Student: The binder, a 70-residue minibinder, covers an exposed strand and nearby loops of dTDP-4-dehydrorhamnose 3,5-epimerase.

The target sequence: MTKYAAPSRQLIEGVKTKPLRLVPDERGWLLEILRVDETDLFSTFGQVYVSATYPGVVKAWHYHKDQTDNFACVAGMVKLVLVDTRDASPTKGFVNEFFLGTQNPTLVQVPNLVYHGWKCIGLEPSLVVNIPNEPYNREQPDEYRLEPHGSLPYDWSRKDG

The starting binder: GRVKSIDLYLTPLNEDTVELVLIVTYSDDDDDDDDDEELVFTKTAPLEDAIVAFVKFFQFGLEVAPEIAQ

Predicted complex (target, then binder):
């Protein structure tokens, strides 16, 4: 018997999305992710990172105490999953799923205290860019983790139907 | 072992200098998902070199990782 929560169509409180415009030309393509003048999304620049994740690999679960994340998948395809466990949240228990890549170029902003992770679901490695509002502090990391399987009520296995 | 993910972090230190951190996550056993290990490489570089490394990572994936680690 499966005890997993079904994904919610309503966004978790504080989660924002922005459709991105992929602009091709004869040299390649351009994808603008986040701008400093997008004041509804951008507050401060902390760092930028890119994560290459190989097919079938799950990188989960993470949350931050203070950090806000801005995720975009710029190559391959990922399933980004958010789980709201915040006690005072009106969306507590919600699960959001996003299928991201160049076929659905989208920035997903994840507020602090919301668990998140992704799985590379394509045949090629995925490239996920994050532009968080805080730099990673190696001595006092603002990163809290749970095991990807069995810790939260979410099943990462592929569904074929 | 089998490489599961490669992460490249770019954090400004000052107007001309960037901290680059490369993290390679892999399995010691090709078939064992619960034996993940990390190799971490850290380098301080001029902004120009960091931007080039970052762009190469986007375009070429694994090909950029060894150059950045040096």
């Amino acid at each position: 018997m499966t005890k997993y929560a079904a994904p919610s169509r309503q966004l978790i409180e504080g989660v924002k999305t922005k459709p991105l415009r992929l602009v091709p030309d004869e040299r390649g393509w351009l994808l603008e992710i986040l701008r400093v003048d997008e004041t509804d999304l951008f507050s401060t620049f902390g760092q930028v990172y890119v994560s290459a994740t190989y097919p079938g690999v799950v990188k989960a679960w993470h949350y931050h105490k203070d950090q806000t994340d801005n995720f975009a998948c710029v190559a391959g395809m990922v399933k980004l999953v958010l789980v709201d466990t915040r006690d005072a949240s009106p969306t507590k228990g919600f699960v959001n799923e996003f299928f991201l890549g160049t076929q659905n170029p989208t920035l997903v902003q994840v507020p602090n205290l919301v668990y998140h992770g992704w799985k590379c679901i394509g045949l090629e490695p995925s490239l996920v860019v994050n532009i968080p509002n805080e730099p990673y502090n190696r001595e006092q990391p603002d990163e809290y983790r749970l095991e990807p399987h069995g810790s939260l009520p979410y099943d990462w296995s592929r569904k074929d139907g | 072992g089998r490489v599961k993910s490669i992460d490249l972090y770019l954090t400004p230190l000052n107007e001309d200098t960037v901290e680059l951190v490369l993290i390679v996550t892999y399995s010691d056993d090709d078939d064992d998902d619960d034996d993940d290990e990390e190799l971490v490489f850290t380098k301080t570089a001029p902004l120009e070199d960091a931007i080039v490394a970052f762009v190469k990572f986007f375009q070429f994936g694994l090909e950029v990782a060894p150059e950045i680690a040096q």

What holds them together?

Tutor: The binder's first strand pairs with the target's V48 to Y54 through backbone hydrogen bonds. Binder D7 hydrogen-bonds to target S51 and forms a salt bridge with K59, while the binder's helix lays phenylalanines over target V50. All structures and binding effects here are computed, not measured.

Student: The first trial is L10A/P12M/E38R/V40S. Binder L10 rests on target V48, P12 meets target F45, E38 grazes target R145, and V40 has no lasting contact.

Tutor: Predicted affinity is essentially unchanged, so the starting design remains the current lead. A10 keeps the backbone bond to target V48, but M12 leaves F45 and R38 puts like charge near R145. Nothing in the contacts explains why these costs are tolerated.

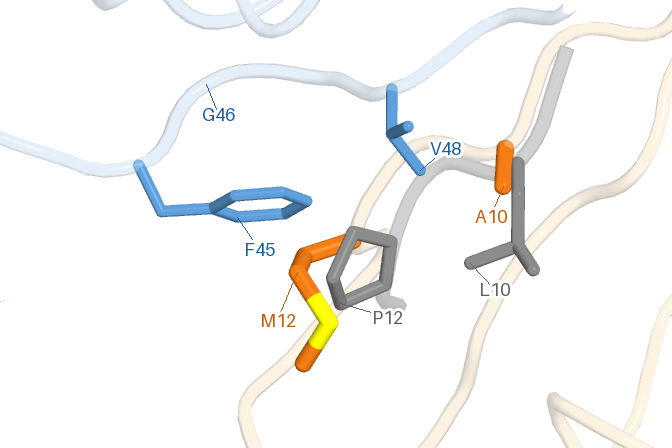
L10A and P12M near target F45, G46 and V48, with old side chains gray, new ones orange and target residues blue. Throughout, dashed lines are the polar contacts of just the one model drawn; the text follows the consensus of the predictions, so the two can differ.

Student: What about L10F/F58Y? Besides L10 on target V48, this changes F58, which touches target V50, V74, L127 and V129.

Tutor: Predicted affinity decreases, and no reliable placement emerges. Tyrosine's hydroxyl may suit that greasy patch poorly, or F10 may crowd it.

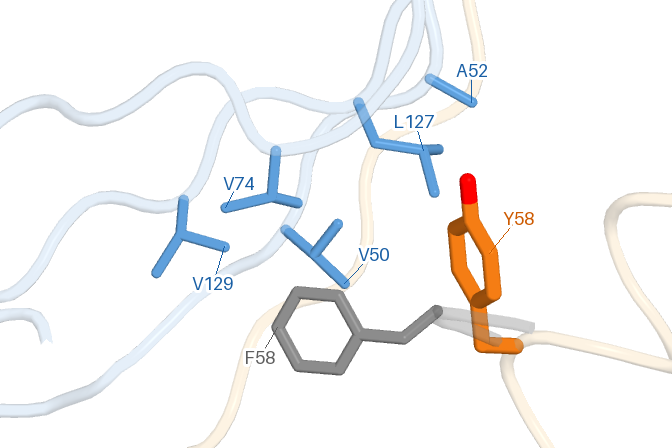
F58Y laid onto the earlier pose, near target V50, V74, L127 and V129.

Student: Next is L10Q/T11A/V40L/F57Q. Binder L10 covers target V48, T11 hydrogen-bonds to Q47, F57 touches V50 and A52, and binder V40 has no partner.

Tutor: There is a large decrease in predicted affinity, with the binding mode uncertain. Putting glutamines in hydrophobic positions while removing threonine's hydroxyl is a plausible cause.

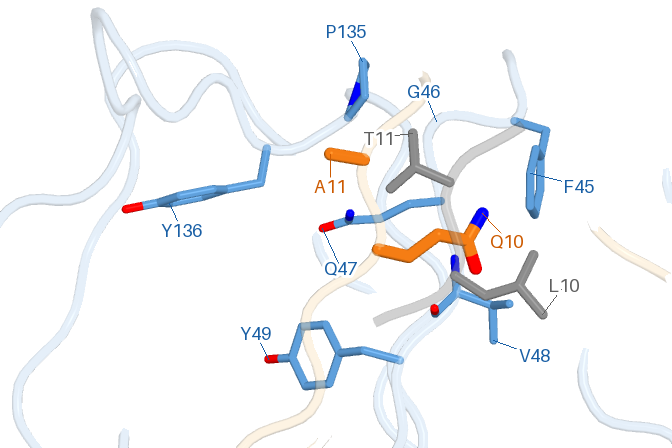
L10Q and T11A laid onto the earlier pose, near target Q47, V48 and Y136.

Student: And F57L alone, replacing that helix ring against target V50 and A52?

Tutor: Predicted affinity increases, making this the current lead. L57 has no persistent target contact and binder F58 loses target V74, but binder I6 now reaches target Y54 and T11 reaches P135. The smaller hydrophobic side chain may let the strand settle better.

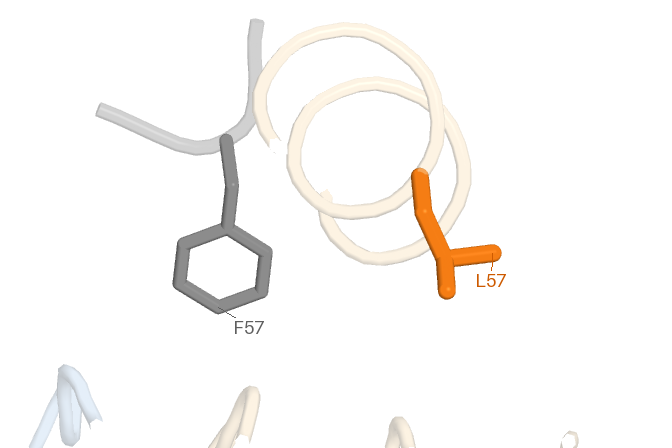
F57L with the old binder laid onto the new pose, and no target residue close enough to draw.

Student: Then L10K/P12V/E19Y/F54W? Binder L10, P12 and F54 touch target V48, F45 and V50 respectively, and E19 forms a salt bridge with target R138.

Tutor: Predicted affinity decreases sharply, and the complex cannot be placed with confidence. Charge beside target V48, a lost salt bridge and a bulkier ring could each contribute.

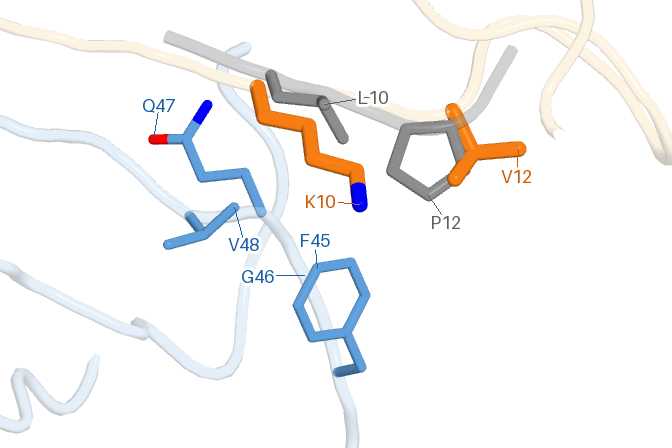
L10K and P12V laid onto the earlier pose, near target F45 and V48.

Student: P12S/E19S/F54W/F58E alters the same contacts with target F45, R138 and V50, plus binder F58's with V50 and L127.

Tutor: It brings a steep decrease in predicted affinity and no dependable pose. Burying glutamate among hydrophobic residues is probably costly, though no substitution is isolated.

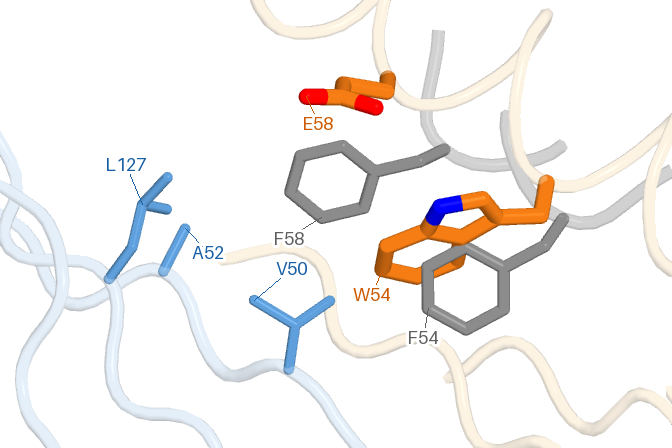
F58E and F54W laid onto the earlier pose, near target V50, A52 and L127.

Student: How does I6Y fare? Binder I6 shares a backbone bond with target A52 and leans on Y54.

Tutor: Predicted affinity decreases greatly. Y6 keeps the bond and touches both residues, but binder F58 loses target V50. The larger ring may push the helix off its patch.

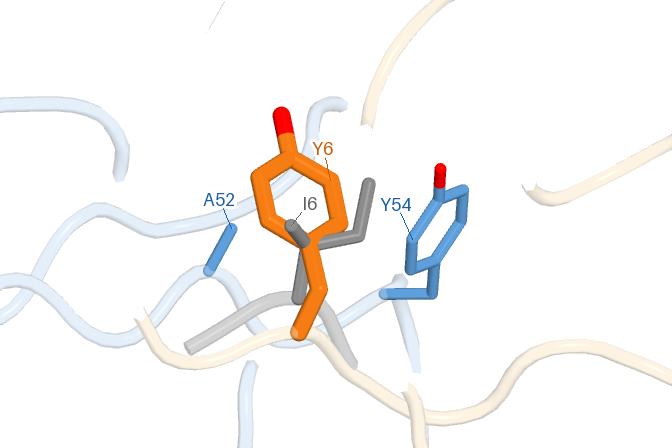
I6Y beside target A52 and Y54.

Student: Consider T11I. Binder T11 hydrogen-bonds to target Q47 and also touches P135.

Tutor: Here predicted affinity decreases. I11 trades those contacts for one with target Y136. Isoleucine is branched like threonine but has no hydroxyl, which this polar spot seems to favor.

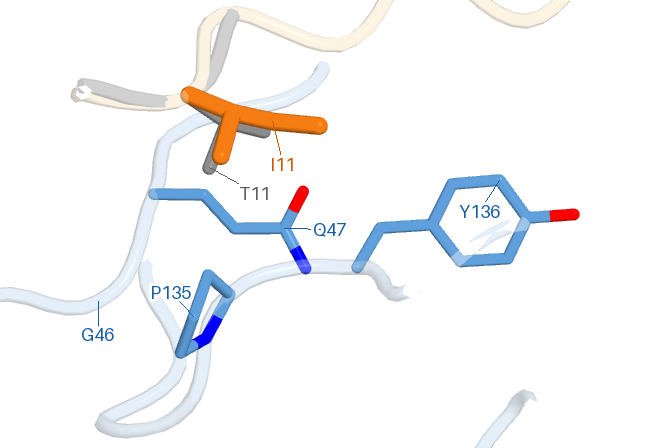
T11I among target Q47, P135 and Y136.

Student: What of V3P/L8A? Binder V3 touches target Y54, and L8 has a backbone bond to target V50.

Tutor: With an increase in predicted affinity, this becomes the current lead, retaining F57L. Both contacts survive, and binder F58 gains target A52. Alanine may make room for the helix, or proline may stiffen the strand's start; the trial cannot separate them.

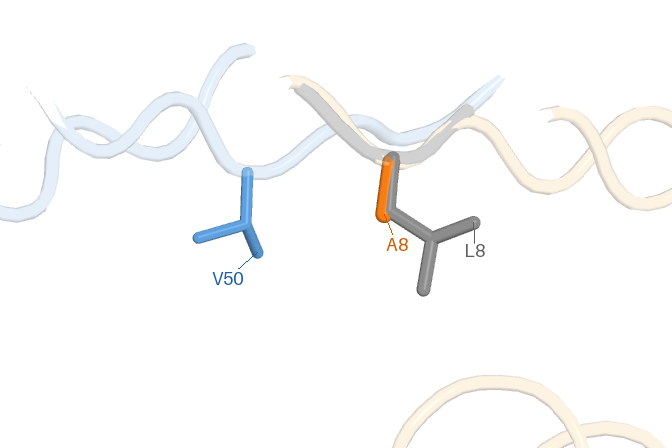
L8A beside target V50.

Student: Next comes Y9R/D33E. Binder Y9 lies against target Y49, and D33 sits in a loop without lasting target contact.

Tutor: Predicted affinity holds about level, so neither is kept. R9 retains target Y49, reaches Y136 and hydrogen-bonds to Q47, while binder T11 loses its Q47 bond. Binder V21 and T42 gain target Y136 and R138. Gains and losses may cancel.

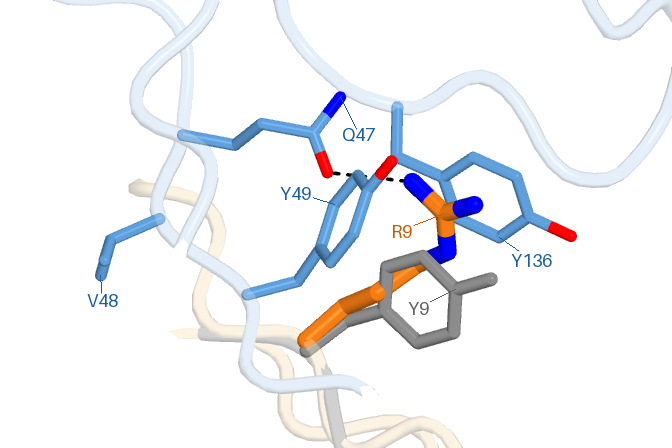
Y9R among target Q47, Y49 and Y136.

Student: And E19V/L62Q? Binder E19 pairs with target R138, and L62 now only brushes target A52.

Tutor: That pair decreases predicted affinity. Neither new residue holds a target contact. Losing the salt bridge is a likely reason, though glutamine could also unsettle the helix's packing.

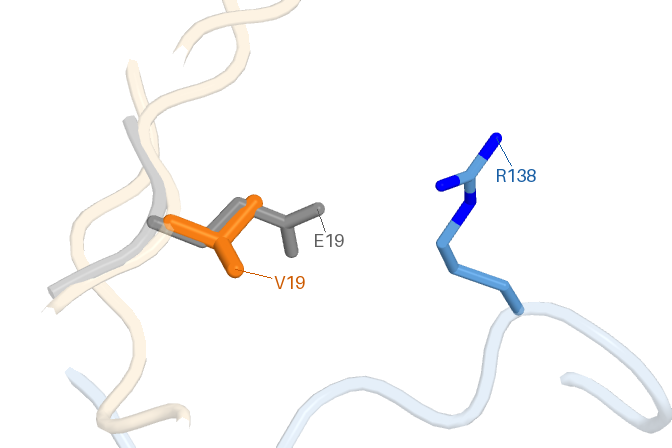
E19V near target R138.

Student: Take I6F/Y9F/E19R/F58L. The old residues meet target A52 and Y54, Y49, R138, and the V50, A52 and L127 patch, in that order.

Tutor: The result is a decrease in predicted affinity. F9 keeps target Y49, but F6 loses Y54 while staying on A52, R19 forfeits the salt bridge, and L58 touches only V50. Thinner packing and the reversed charge may both matter.

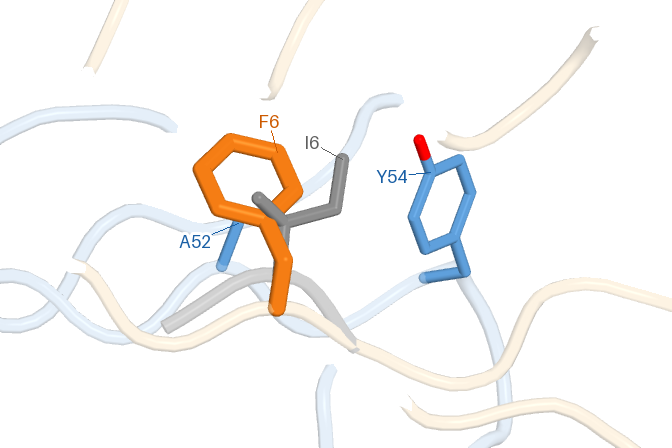
I6F beside target A52 and Y54.

Student: What happens with I6M/L10A/F54L/L62Q? Binder I6 touches target Y54, L10 touches V48, F54 covers V50, and L62 skims A52.

Tutor: A large decrease in predicted affinity follows, and the pose is unresolved. L10A appeared earlier in a neutral combination, so I suspect the other substitutions, or the cumulative loss of hydrophobic bulk.

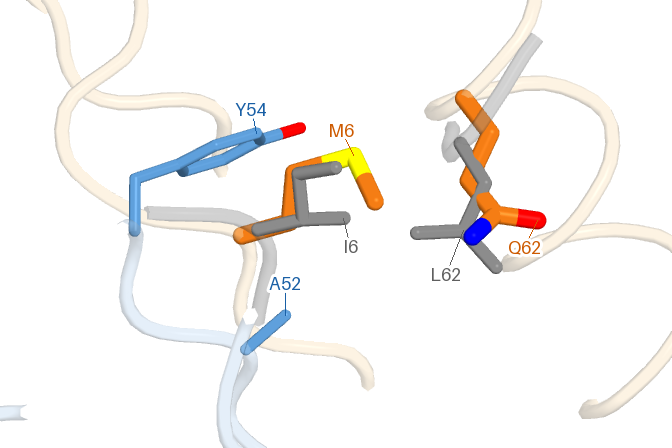
I6M and L62Q near target A52 and Y54.

Student: K4I/A8I/T11A/P12L all fall on the first strand. Binder K4 bonds to target Y54's backbone and touches V57, A8 pairs with V50, T11 meets Q47 and P135, and P12 meets F45.

Tutor: Predicted affinity decreases steeply, with no trustworthy arrangement to inspect. Restoring bulk at binder position 8 and removing T11's hydroxyl are possible causes.

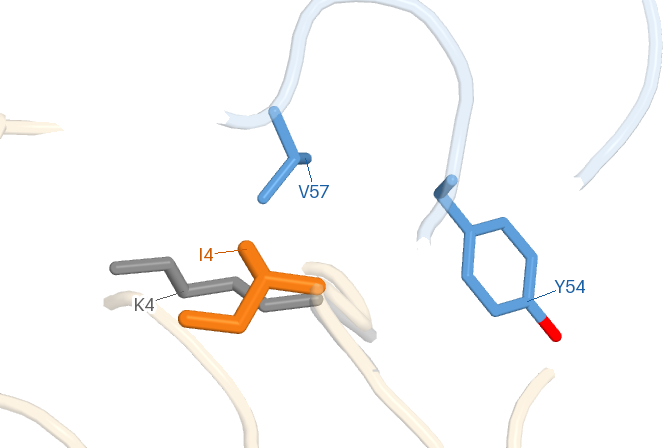
K4I near target Y54 and V57.

Student: How about Y9R/N14D/V52A/L62E? Binder Y9 touches target Y49 and L62 grazes target A52; binder N14 and V52 have no lasting target contacts.

Tutor: The decrease in predicted affinity is large, and the placement doubtful. Y9R was tolerated alongside D33E, so the added acids or a helix less well packed by V52A seem likelier culprits.

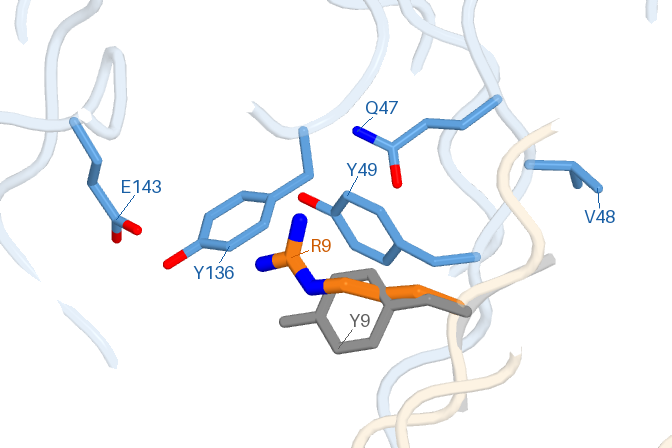
Y9R near target Q47, Y49, Y136 and E143.

Student: Then A8L/Y9R/P12L/L62E, where the old residues meet target V50's backbone, Y49, F45 and, faintly, A52?

Tutor: Again predicted affinity decreases heavily, without a convincing pose. The shared L62E may put charge where the helix needs a hydrophobic residue, and A8L undoes part of an earlier favorable pair.

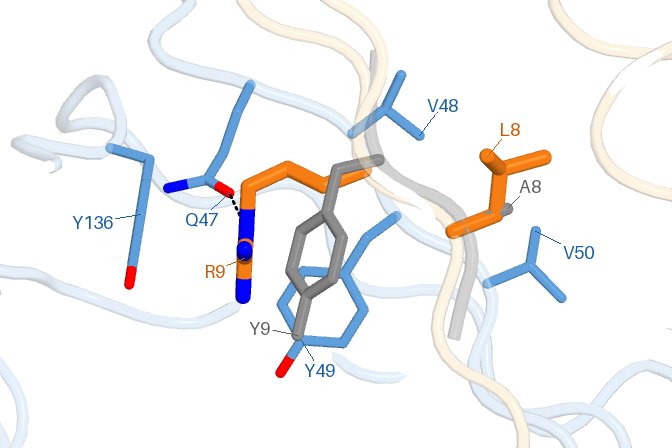
Y9R and A8L near target Q47, Y49, V50 and Y136.

Student: What does A65P do? Binder A65, in the helix, just brushes target Y54.

Tutor: It decreases predicted affinity severely and leaves the binding mode unclear. Proline lacks the backbone hydrogen a helix uses for bonding, so it may distort this end.

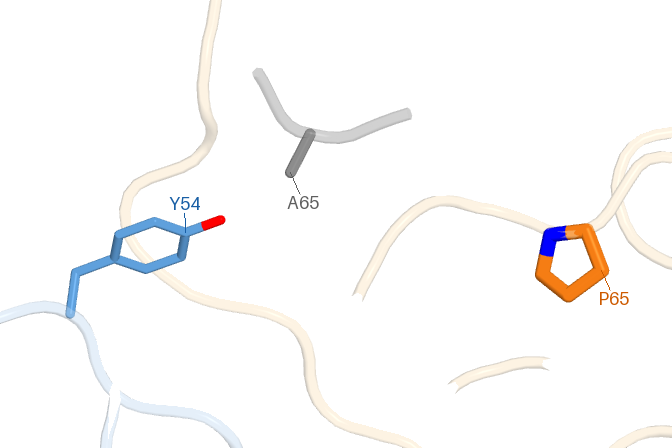
A65P laid onto the earlier pose, near target Y54.

Student: And A65T, at that same faint contact with target Y54?

Tutor: Predicted affinity decreases, though less than with proline. T65 still only grazes target Y54, so contacts offer no explanation. Both replacements suit helices less well than alanine, which may be the cause.

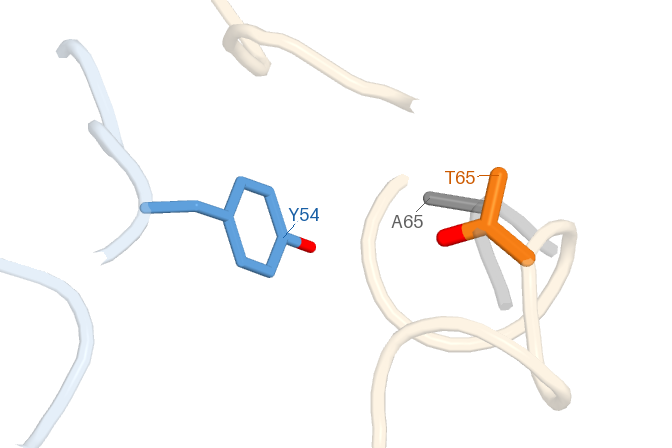
A65T near target Y54.

Student: Now Y9R/P12L/T42V/P66A. Binder Y9 touches target Y49, P12 touches F45, T42 has no lasting contact, and P66 skims target Y54.

Tutor: Predicted affinity increases, and this becomes the current lead. R9 hydrogen-bonds to target Q47 and lies against Y49 and Y136. L12 keeps target F45, V42 gains R138, and A66 makes no persistent contact. Binder T11 gives up its Q47 bond and P135 contact but bonds to target G46's backbone, and both T11 and V21 reach target Y136. Broader loop coverage may help, as may removing a helix proline; no substitution earns the credit alone.

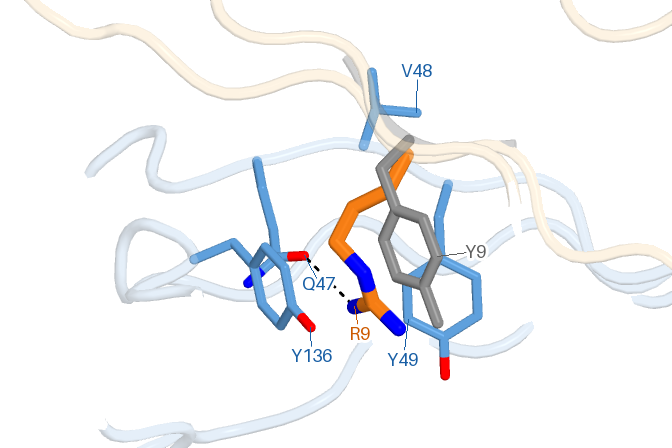
Y9R among target Q47, Y49 and Y136.

Student: Which design is best overall?

Tutor: That one, carrying V3P/L8A/Y9R/P12L/T42V/F57L/P66A. Its predicted affinity is far above the starting design's, and its interface is confidently modelled.

Its sequence: GRPKSIDARLTLLNEDTVELVLIVTYSDDDDDDDDDEELVFVKTAPLEDAIVAFVKLFQFGLEVAAEIAQ

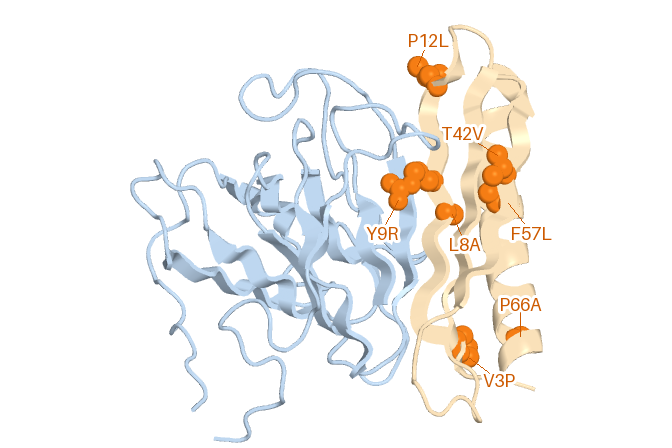
The final complex, target pale blue and binder pale orange, with side chains that differ from the start as orange spheres.

Student: So what does this target want from a binder?

Tutor: The predictions favor a strand whose positions 4, 6, 8 and 10 pair with the backbone of target Y54, A52, V50 and V48. Binder D7, never varied, supplies an acid for target K59. Isoleucine suits binder position 6, and a small residue at 8 accompanies a gain.

Toward the target's loops, they favor threonine's hydroxyl at binder position 11 and glutamate at 19, facing target R138. Arginine at 9, leucine at 12 and valine at 42 do well in combination with alanine at 66. In the binder's helix, they favor phenylalanines at 54 and 58 over target V50, leucine at 57 and alanine at 65.

They argue against aromatic rings at binder position 6 and proline or threonine at 65. Less certainly, since those substitutions come in groups, they warn against losing the acid at 19 or putting polar or charged side chains at 10, 58 and 62.